Side-chain swaps in a minibinder against a Lactobacillaceae restriction endonuclease

The target was a restriction endonuclease from Lactobacillaceae, possibly a single domain of it. Its site consisted mostly of loops, with contributions from strands and helices. All structures and binding outcomes here were computed by prediction, not measured.

Target sequence: MIKQLTIGATYSNAEVAEAFGVSTQGGMRKSNANNCLVLISKESANLYPDKWDGEVLNYSGMGQQGDQRLDYSQNRALAQSRDTDLTVYLMINKEPNRYVNYGEVELVQDPYMMFDGHRNVAIFPIQPLVKKAKD

Starting 72-residue binder: DEEDEDDNARAERLAKKASKEIKKLFKAEGATTAEERRAVIERYMRERGEEYELFDAETFYENNAEEFKDVQ

Predicted complex (target, then binder):
Amino acid sequence: MIKQLTIGATYSNAEVAEAFGVSTQGGMRKSNANNCLVLISKESANLYPDKWDGEVLNYSGMGQQGDQRLDYSQNRALAQSRDTDLTVYLMINKEPNRYVNYGEVELVQDPYMMFDGHRNVAIFPIQPLVKKAKD
Amino acid sequence: DEEDEDDNARAERLAKKASKEIKKLFKAEGATTAEERRAVIERYMRERGEEYELFDAETFYENNAEEFKDVQ
């Protein structure tokens, strides 16, 4: 059972794991029991900062070595998320043990492969479902 | 390493295994700074590819930082 977290509020890694029934490890954390996928985006990551383009976050997929794959592991789950009942959440990791809840997100364009100068990485354009009328 | 092992249970088991082995590498390589230790962790996970594909080295370091303080 997923615990309701407040959008915009900050939680510890342990609180995220408990709320969604996911591990404390990795950037793409899936719970089969809750049928959810929690995406962690590290705001200050030096290797692969995910990039905001307006309201869309271009989220980089999993895979540390060689070309990433859209048809493998959690990348596959996210790539197929519009065709399944998987619920996808986004947490922005601002600093160690501080995760800001952006709530439920959806894939808004087809994922694609992009050469990053070293290898091909998977890019998932996602957007939070809850938008404030702040514009 | 069971085919039907839950991802959370697998992650917990692998984290415990990695913590023990990585602390030995810190000592063997004289890794004492956060930057040096993160690099050891990144290499450990990269070399084991599929086994640790769901892990992020920075998150792993953060999760174990207090325990790592006891290593030289």

Each variant was built from, and compared with, the best binder so far, called the working design. All swaps were in the binder.

The first variant was R46->K/F55->Y. R46, in helix 2, lay against target Q65, and loop residue F55 against target Q25. The mutant looked like a large step backward in predicted binding. It could not be placed reliably on the target, and the paired swaps left the cause open.

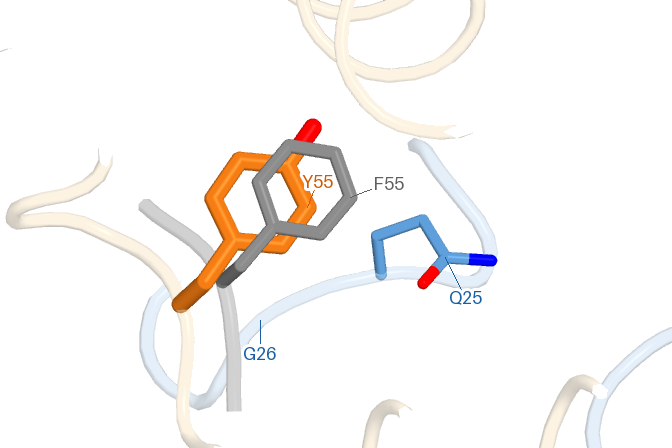
F55->Y near target Q25 and G26, with the old side chain gray, the new one orange and target residues blue. Dashes in these pictures mark polar contacts in a single prediction; the text follows the consensus of the predictions, so the two can differ.

In L54->K/E58->Y/N63->Y, loop residue L54 had contacted target M62. In helix 3, E58 had met target K42, and N63 had hydrogen-bonded to target N13 and the T24 backbone. Compared with the working design, the variant was predicted to reduce affinity sharply. No dependable binding mode emerged. Charge beside a methionine, or a bulky ring replacing a small amide, could have been responsible.

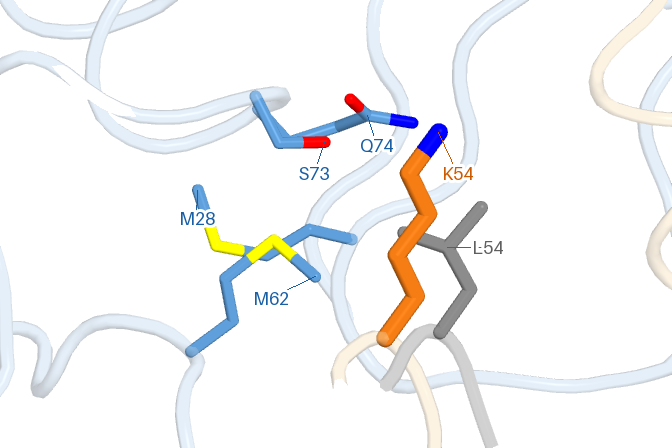
L54->K with target M62, S73 and Q74.

D7->N/R46->N/L54->N put asparagine at a helix 1 position with no lasting contact and at those meeting target Q65 and M62. There was reason to expect weaker binding. The placement was uncertain, but losing the nonpolar leucine may have contributed.

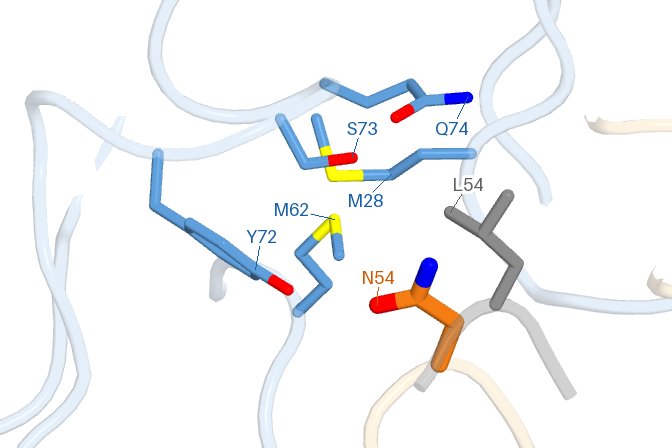
L54->N with target M62, Y72 and Q74.

R46->Q/E53->L/E62->Q was examined next. R46 met target Q65, loop residue E53 touched target M62 and hydrogen-bonded to Y72, and E62 in helix 3 formed a salt bridge with target K42 beside P96. Predicted binding was essentially unaffected, and the swaps were not kept. Q46 hydrogen-bonded to target Q65, L53 still contacted target M62 and Y72, and Q62 hydrogen-bonded to target N93. These new bonds, with a contact from binder T59 to target Q25, may have offset the polar interactions lost.

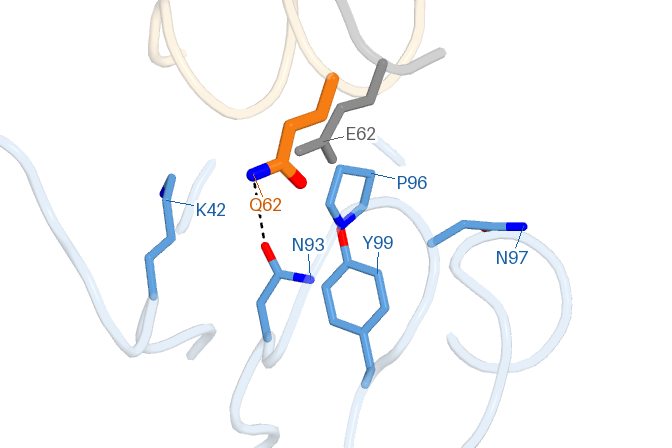
E62->Q with target K42, N93 and P96.

F55->H/T59->S altered the ring against target Q25 and a helix 3 hydroxyl residue bonded to target K42. Introducing the pair lowered predicted affinity. Its position on the target was unresolved. Serine retained a hydroxyl, so the more polar ring was a plausible, unproven cause.

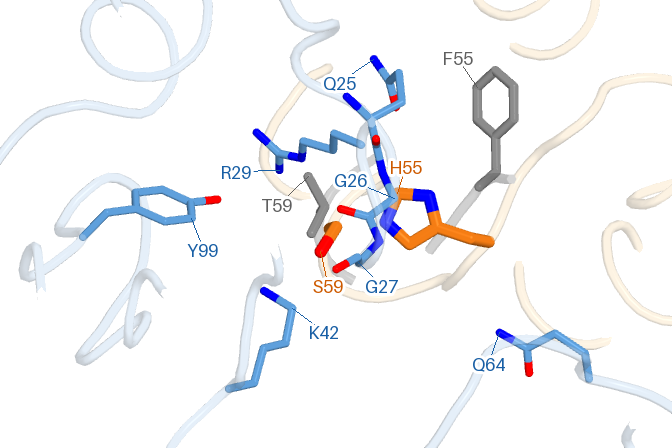
F55->H/T59->S laid onto the earlier design's pose, with target Q25, R29 and K42.

N8->D/E53->P/F55->D changed the residues meeting target Y72 and Q25, along with N8 of helix 1, which rested on target V22 and S23 and hydrogen-bonded to the G21 and S23 backbone. The prediction showed a major setback, with no trustworthy complex. Aspartate cannot donate hydrogen bonds as an amide does, though the proline or the missing ring could also explain the loss.

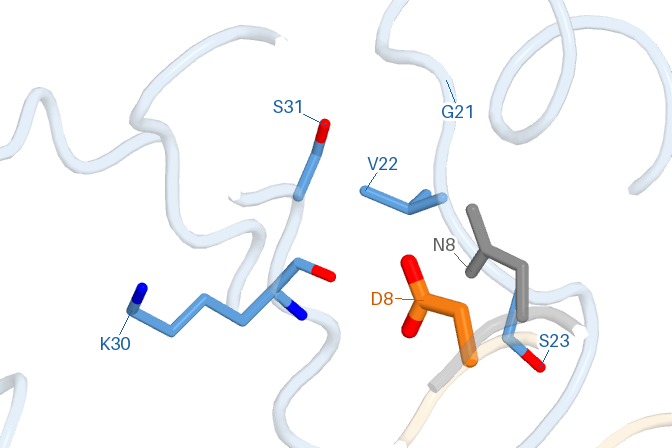
N8->D with target G21, V22 and S23.

In E50->N/F55->I/F60->V, loop residue E50 had grazed target Y72, while F55 and, more lightly, F60 of helix 3 had touched target Q25. Relative to the working design, affinity was predicted to fall. No firm placement was found; branched side chains perhaps could not replace the flat rings.

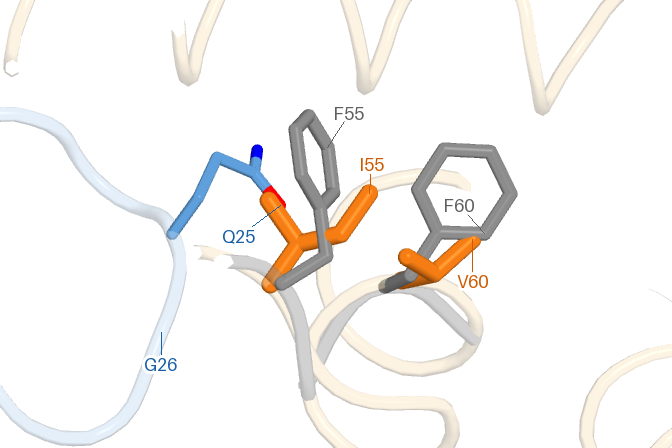
F55->I/F60->V with target Q25 and G26.

E3->P/A11->L/A65->L involved two positions without stable contacts, in the N-terminal loop and helix 3, and A11 of helix 1, which brushed target S23 and Q25. There was reason to expect stronger binding, and this became the working design. L65 now rested against target P96, L11 still touched lightly, and P3 skimmed target Q74. Leucine covering the nonpolar proline ring was a likely contributor, although no swap was isolated.

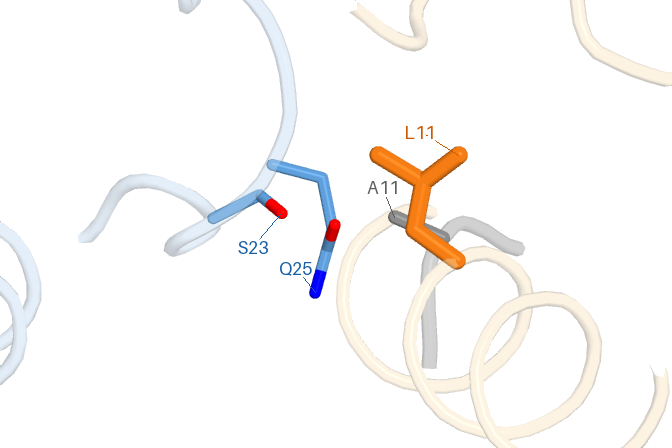
A11->L with target S23 and Q25.

E53->I/F55->G/E62->L replaced the partners of target Y72, Q25 and K42; the F55 backbone by now also hydrogen-bonded to target Q64. Modelled binding was greatly diminished. The complex was poorly defined. Glycine may have loosened the loop, while the other swaps removed both carboxylates.

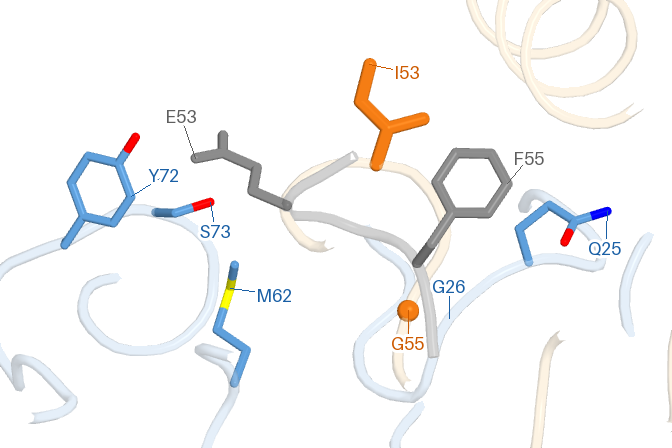
E53->I/F55->G laid onto the earlier design's pose, with target Q25, M62 and Y72.

N8->S/L54->I changed the amide bonded to the target G21 and S23 backbone and the leucine now lying against target M62 and Q74. Introducing them lowered predicted affinity greatly. S8 kept only the S23 bond, I54 kept only M62, and binder D56 lost its contact with target G26. Each replacement apparently lacked the reach of the original.

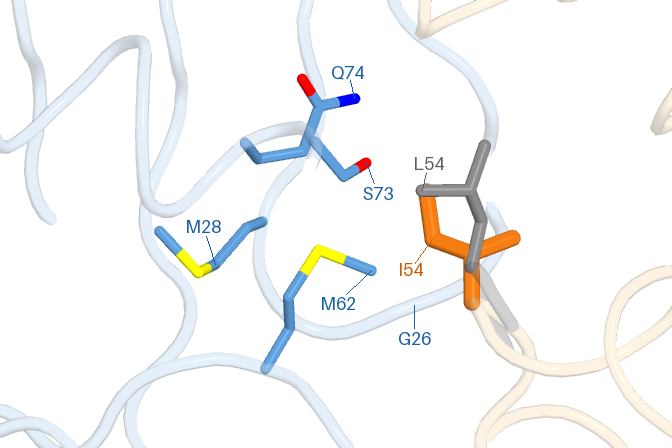
L54->I with target G26, M62 and Q74.

L54->A alone shortened the side chain contacting target M62 and Q74. In the model, it looked like a step backward. A54 made only glancing contacts with target Q25, G26, G27 and M62, suggesting that leucine's bulk was needed to fill this space.

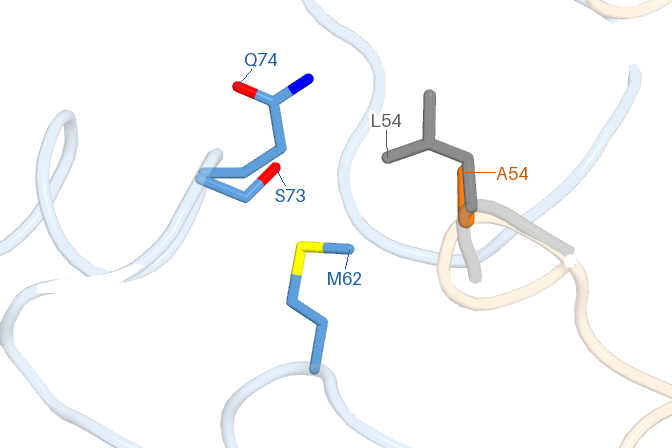
L54->A with target M62, S73 and Q74.

In P3->D/E62->A, P3 had skimmed target Q74, and E62 had paired with target K42 beside P96. Against the working design, the variant was predicted to reduce affinity. D3 made no lasting contact and A62 scarcely reached P96. Binder D56 took up a salt bridge with K42 but left target G26. Because the earlier variant containing Q62 was tolerated, side-chain length may have mattered as well as charge.

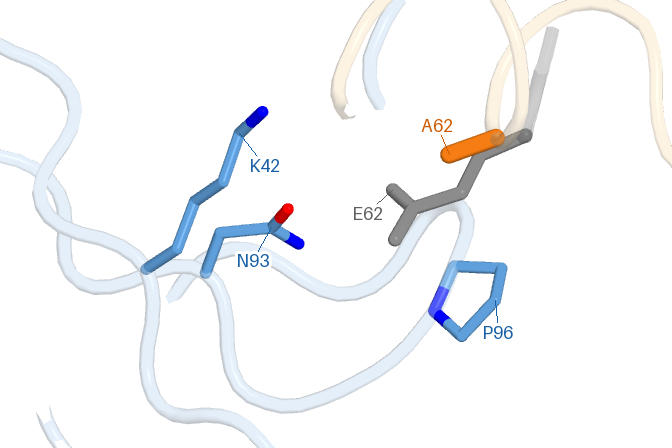
E62->A with target K42, N93 and P96.

A57->P changed a residue at the start of helix 3 that lightly touched target Q64. There was reason to expect tighter binding, and the swap was carried forward. P57 sat fully against Q64. Proline suits a helix's first turn, and it probably added contact while stiffening the backbone.

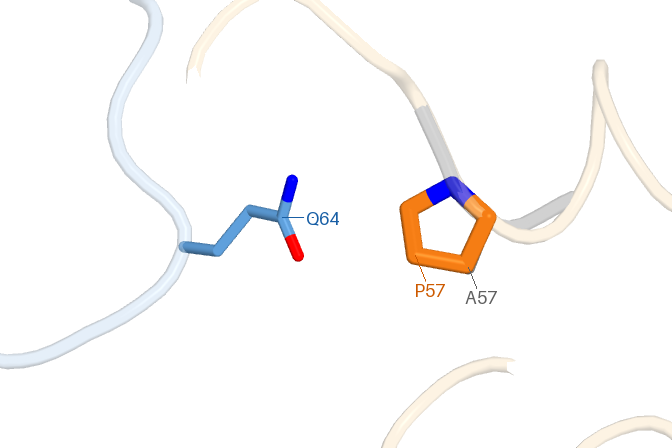
A57->P with target Q64.

K17->E reversed a charge in helix 1 at a position with no persistent target contact. Predicted binding was about unchanged, and the swap was set aside. E17 also stayed clear of the target, which likely explained the indifference. Binder E12 gained a hydrogen bond to target S23 without evident benefit.

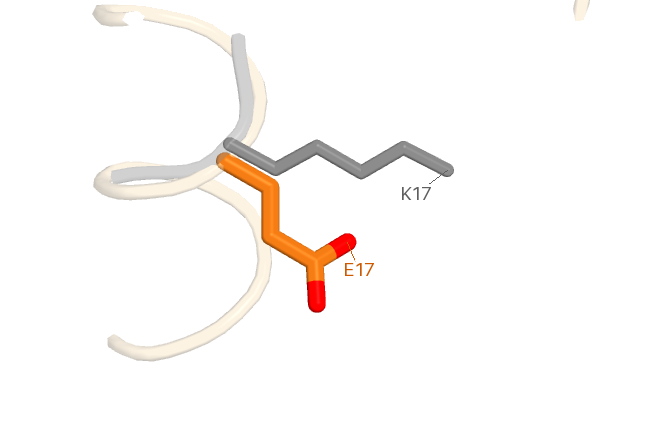
K17->E, with no target residue close enough to be drawn.

D4->G/S19->A altered helix 1, where D4 grazed target N32 and S19 had no regular partner. Introducing the pair raised predicted affinity, and it entered the working design. Neither new residue held a target contact. Binder E12 again bonded to target S23, but that bond had not helped the preceding variant, so contacts did not explain the gain. Alanine's preference for helices may have contributed.

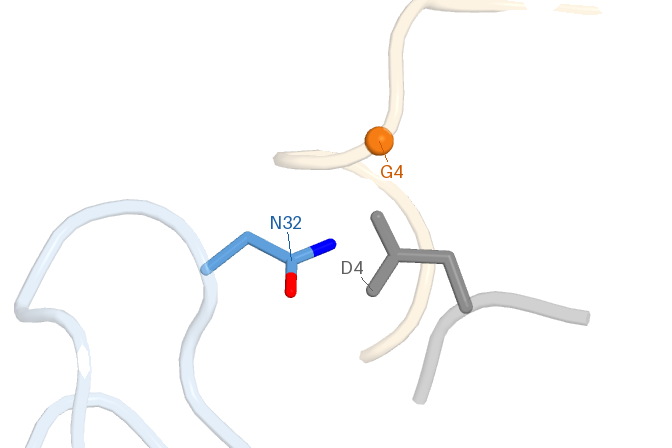
D4->G near target N32, with the old binder laid onto the new pose.

L54->A was applied to this newer design, where leucine still met target M62 and Q74. The mutant looked like a severe step backward in computed binding. A54 only brushed target Q25, G26 and M62. Binder E12 lost its bond to target S23, although the R46 backbone gained one to target Q65. The gains elsewhere apparently had not made leucine dispensable.

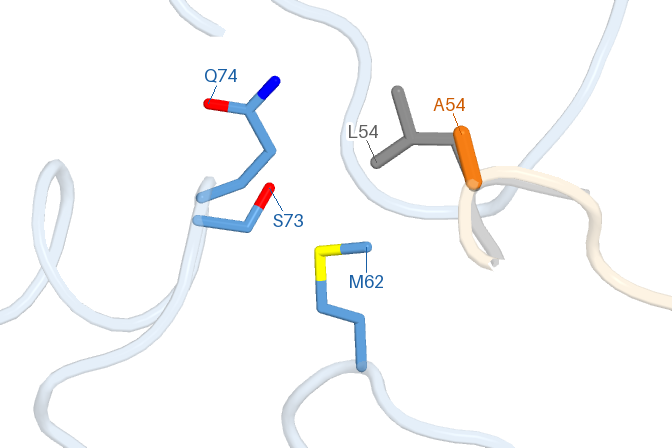
L54->A in the newer design, with target M62, S73 and Q74.

In D7->K/L54->R, D7 had come to graze target N32, and L54 lay against target M62 and Q74. Compared with the working design, affinity was predicted to drop steeply. K7 still grazed N32, while R54 touched target Q25, G26, M62, S73 and Q74 only loosely. Length alone seemed insufficient, and the charged tip probably suited this spot poorly.

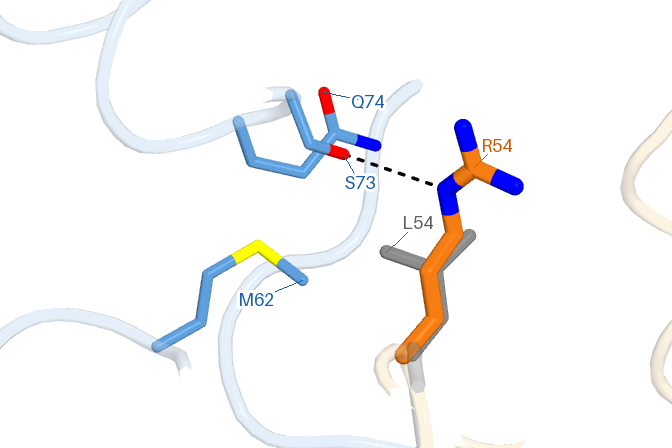
L54->R with target M62, S73 and Q74.

N63->D exchanged an amide, hydrogen-bonded to target N13 and the T24 backbone, for a carboxylate of similar shape. There was reason to expect much weaker binding. D63 kept the N13 bond but lost that to T24. Binder D56 also left target G26, while the R46 backbone bonded to target Q65. Asparagine most likely donated a hydrogen bond to a backbone carbonyl, which aspartate could not do.

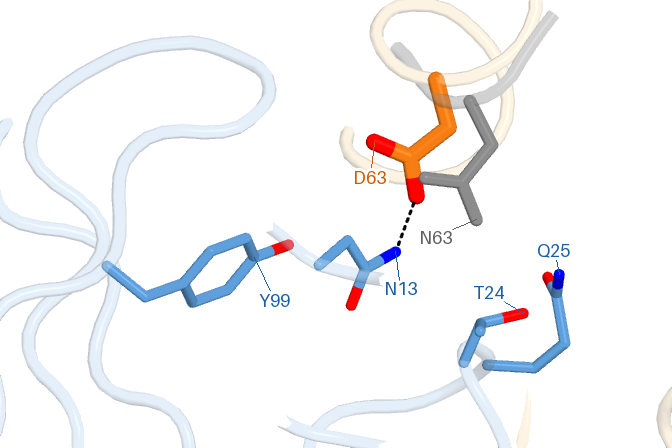
N63->D with target N13, T24 and Q25.

The best design carried E3->P/D4->G/A11->L/S19->A/A57->P/A65->L. It was predicted to bind far better than the start, with a confidently modelled interface.

Final binder: DEPGEDDNARLERLAKKAAKEIKKLFKAEGATTAEERRAVIERYMRERGEEYELFDPETFYENNLEEFKDVQ

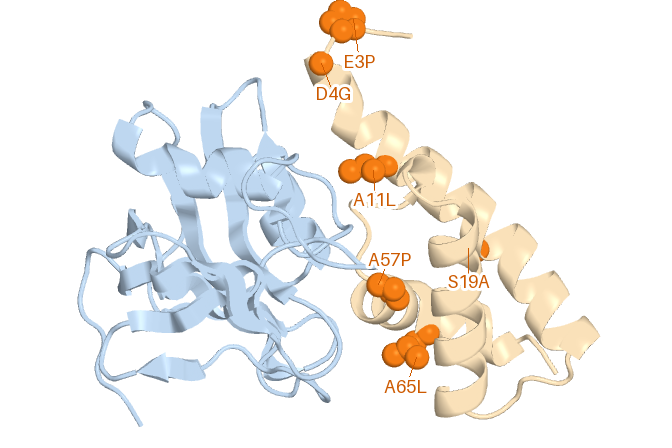
The final complex, with the target pale blue, the binder pale orange and side chains differing from the start as orange spheres.

The predictions favored a binder with leucine at 54 against target M62 and Q74, asparagine at 63 bonded to target N13 and the T24 backbone, and proline at 57 against target Q64. Single swaps supported these choices. Evidence from combined swaps favored phenylalanine at 55 on target Q25, asparagine at 8 along the target G21 to S23 loop, a long polar side chain at 62 near target K42, and leucine at 65 on target P96. In the final model, binder L11, E12 and A15 also lined target S23 to Q25.

Binder positions 46, 53 and 62 tolerated one joint change, and position 17 a charge reversal. The predictions argued against small, polar, charged or beta-branched replacements at 54, against a carboxylate at 63, and against disturbing N8 or F55, since every variant that altered either fared worse.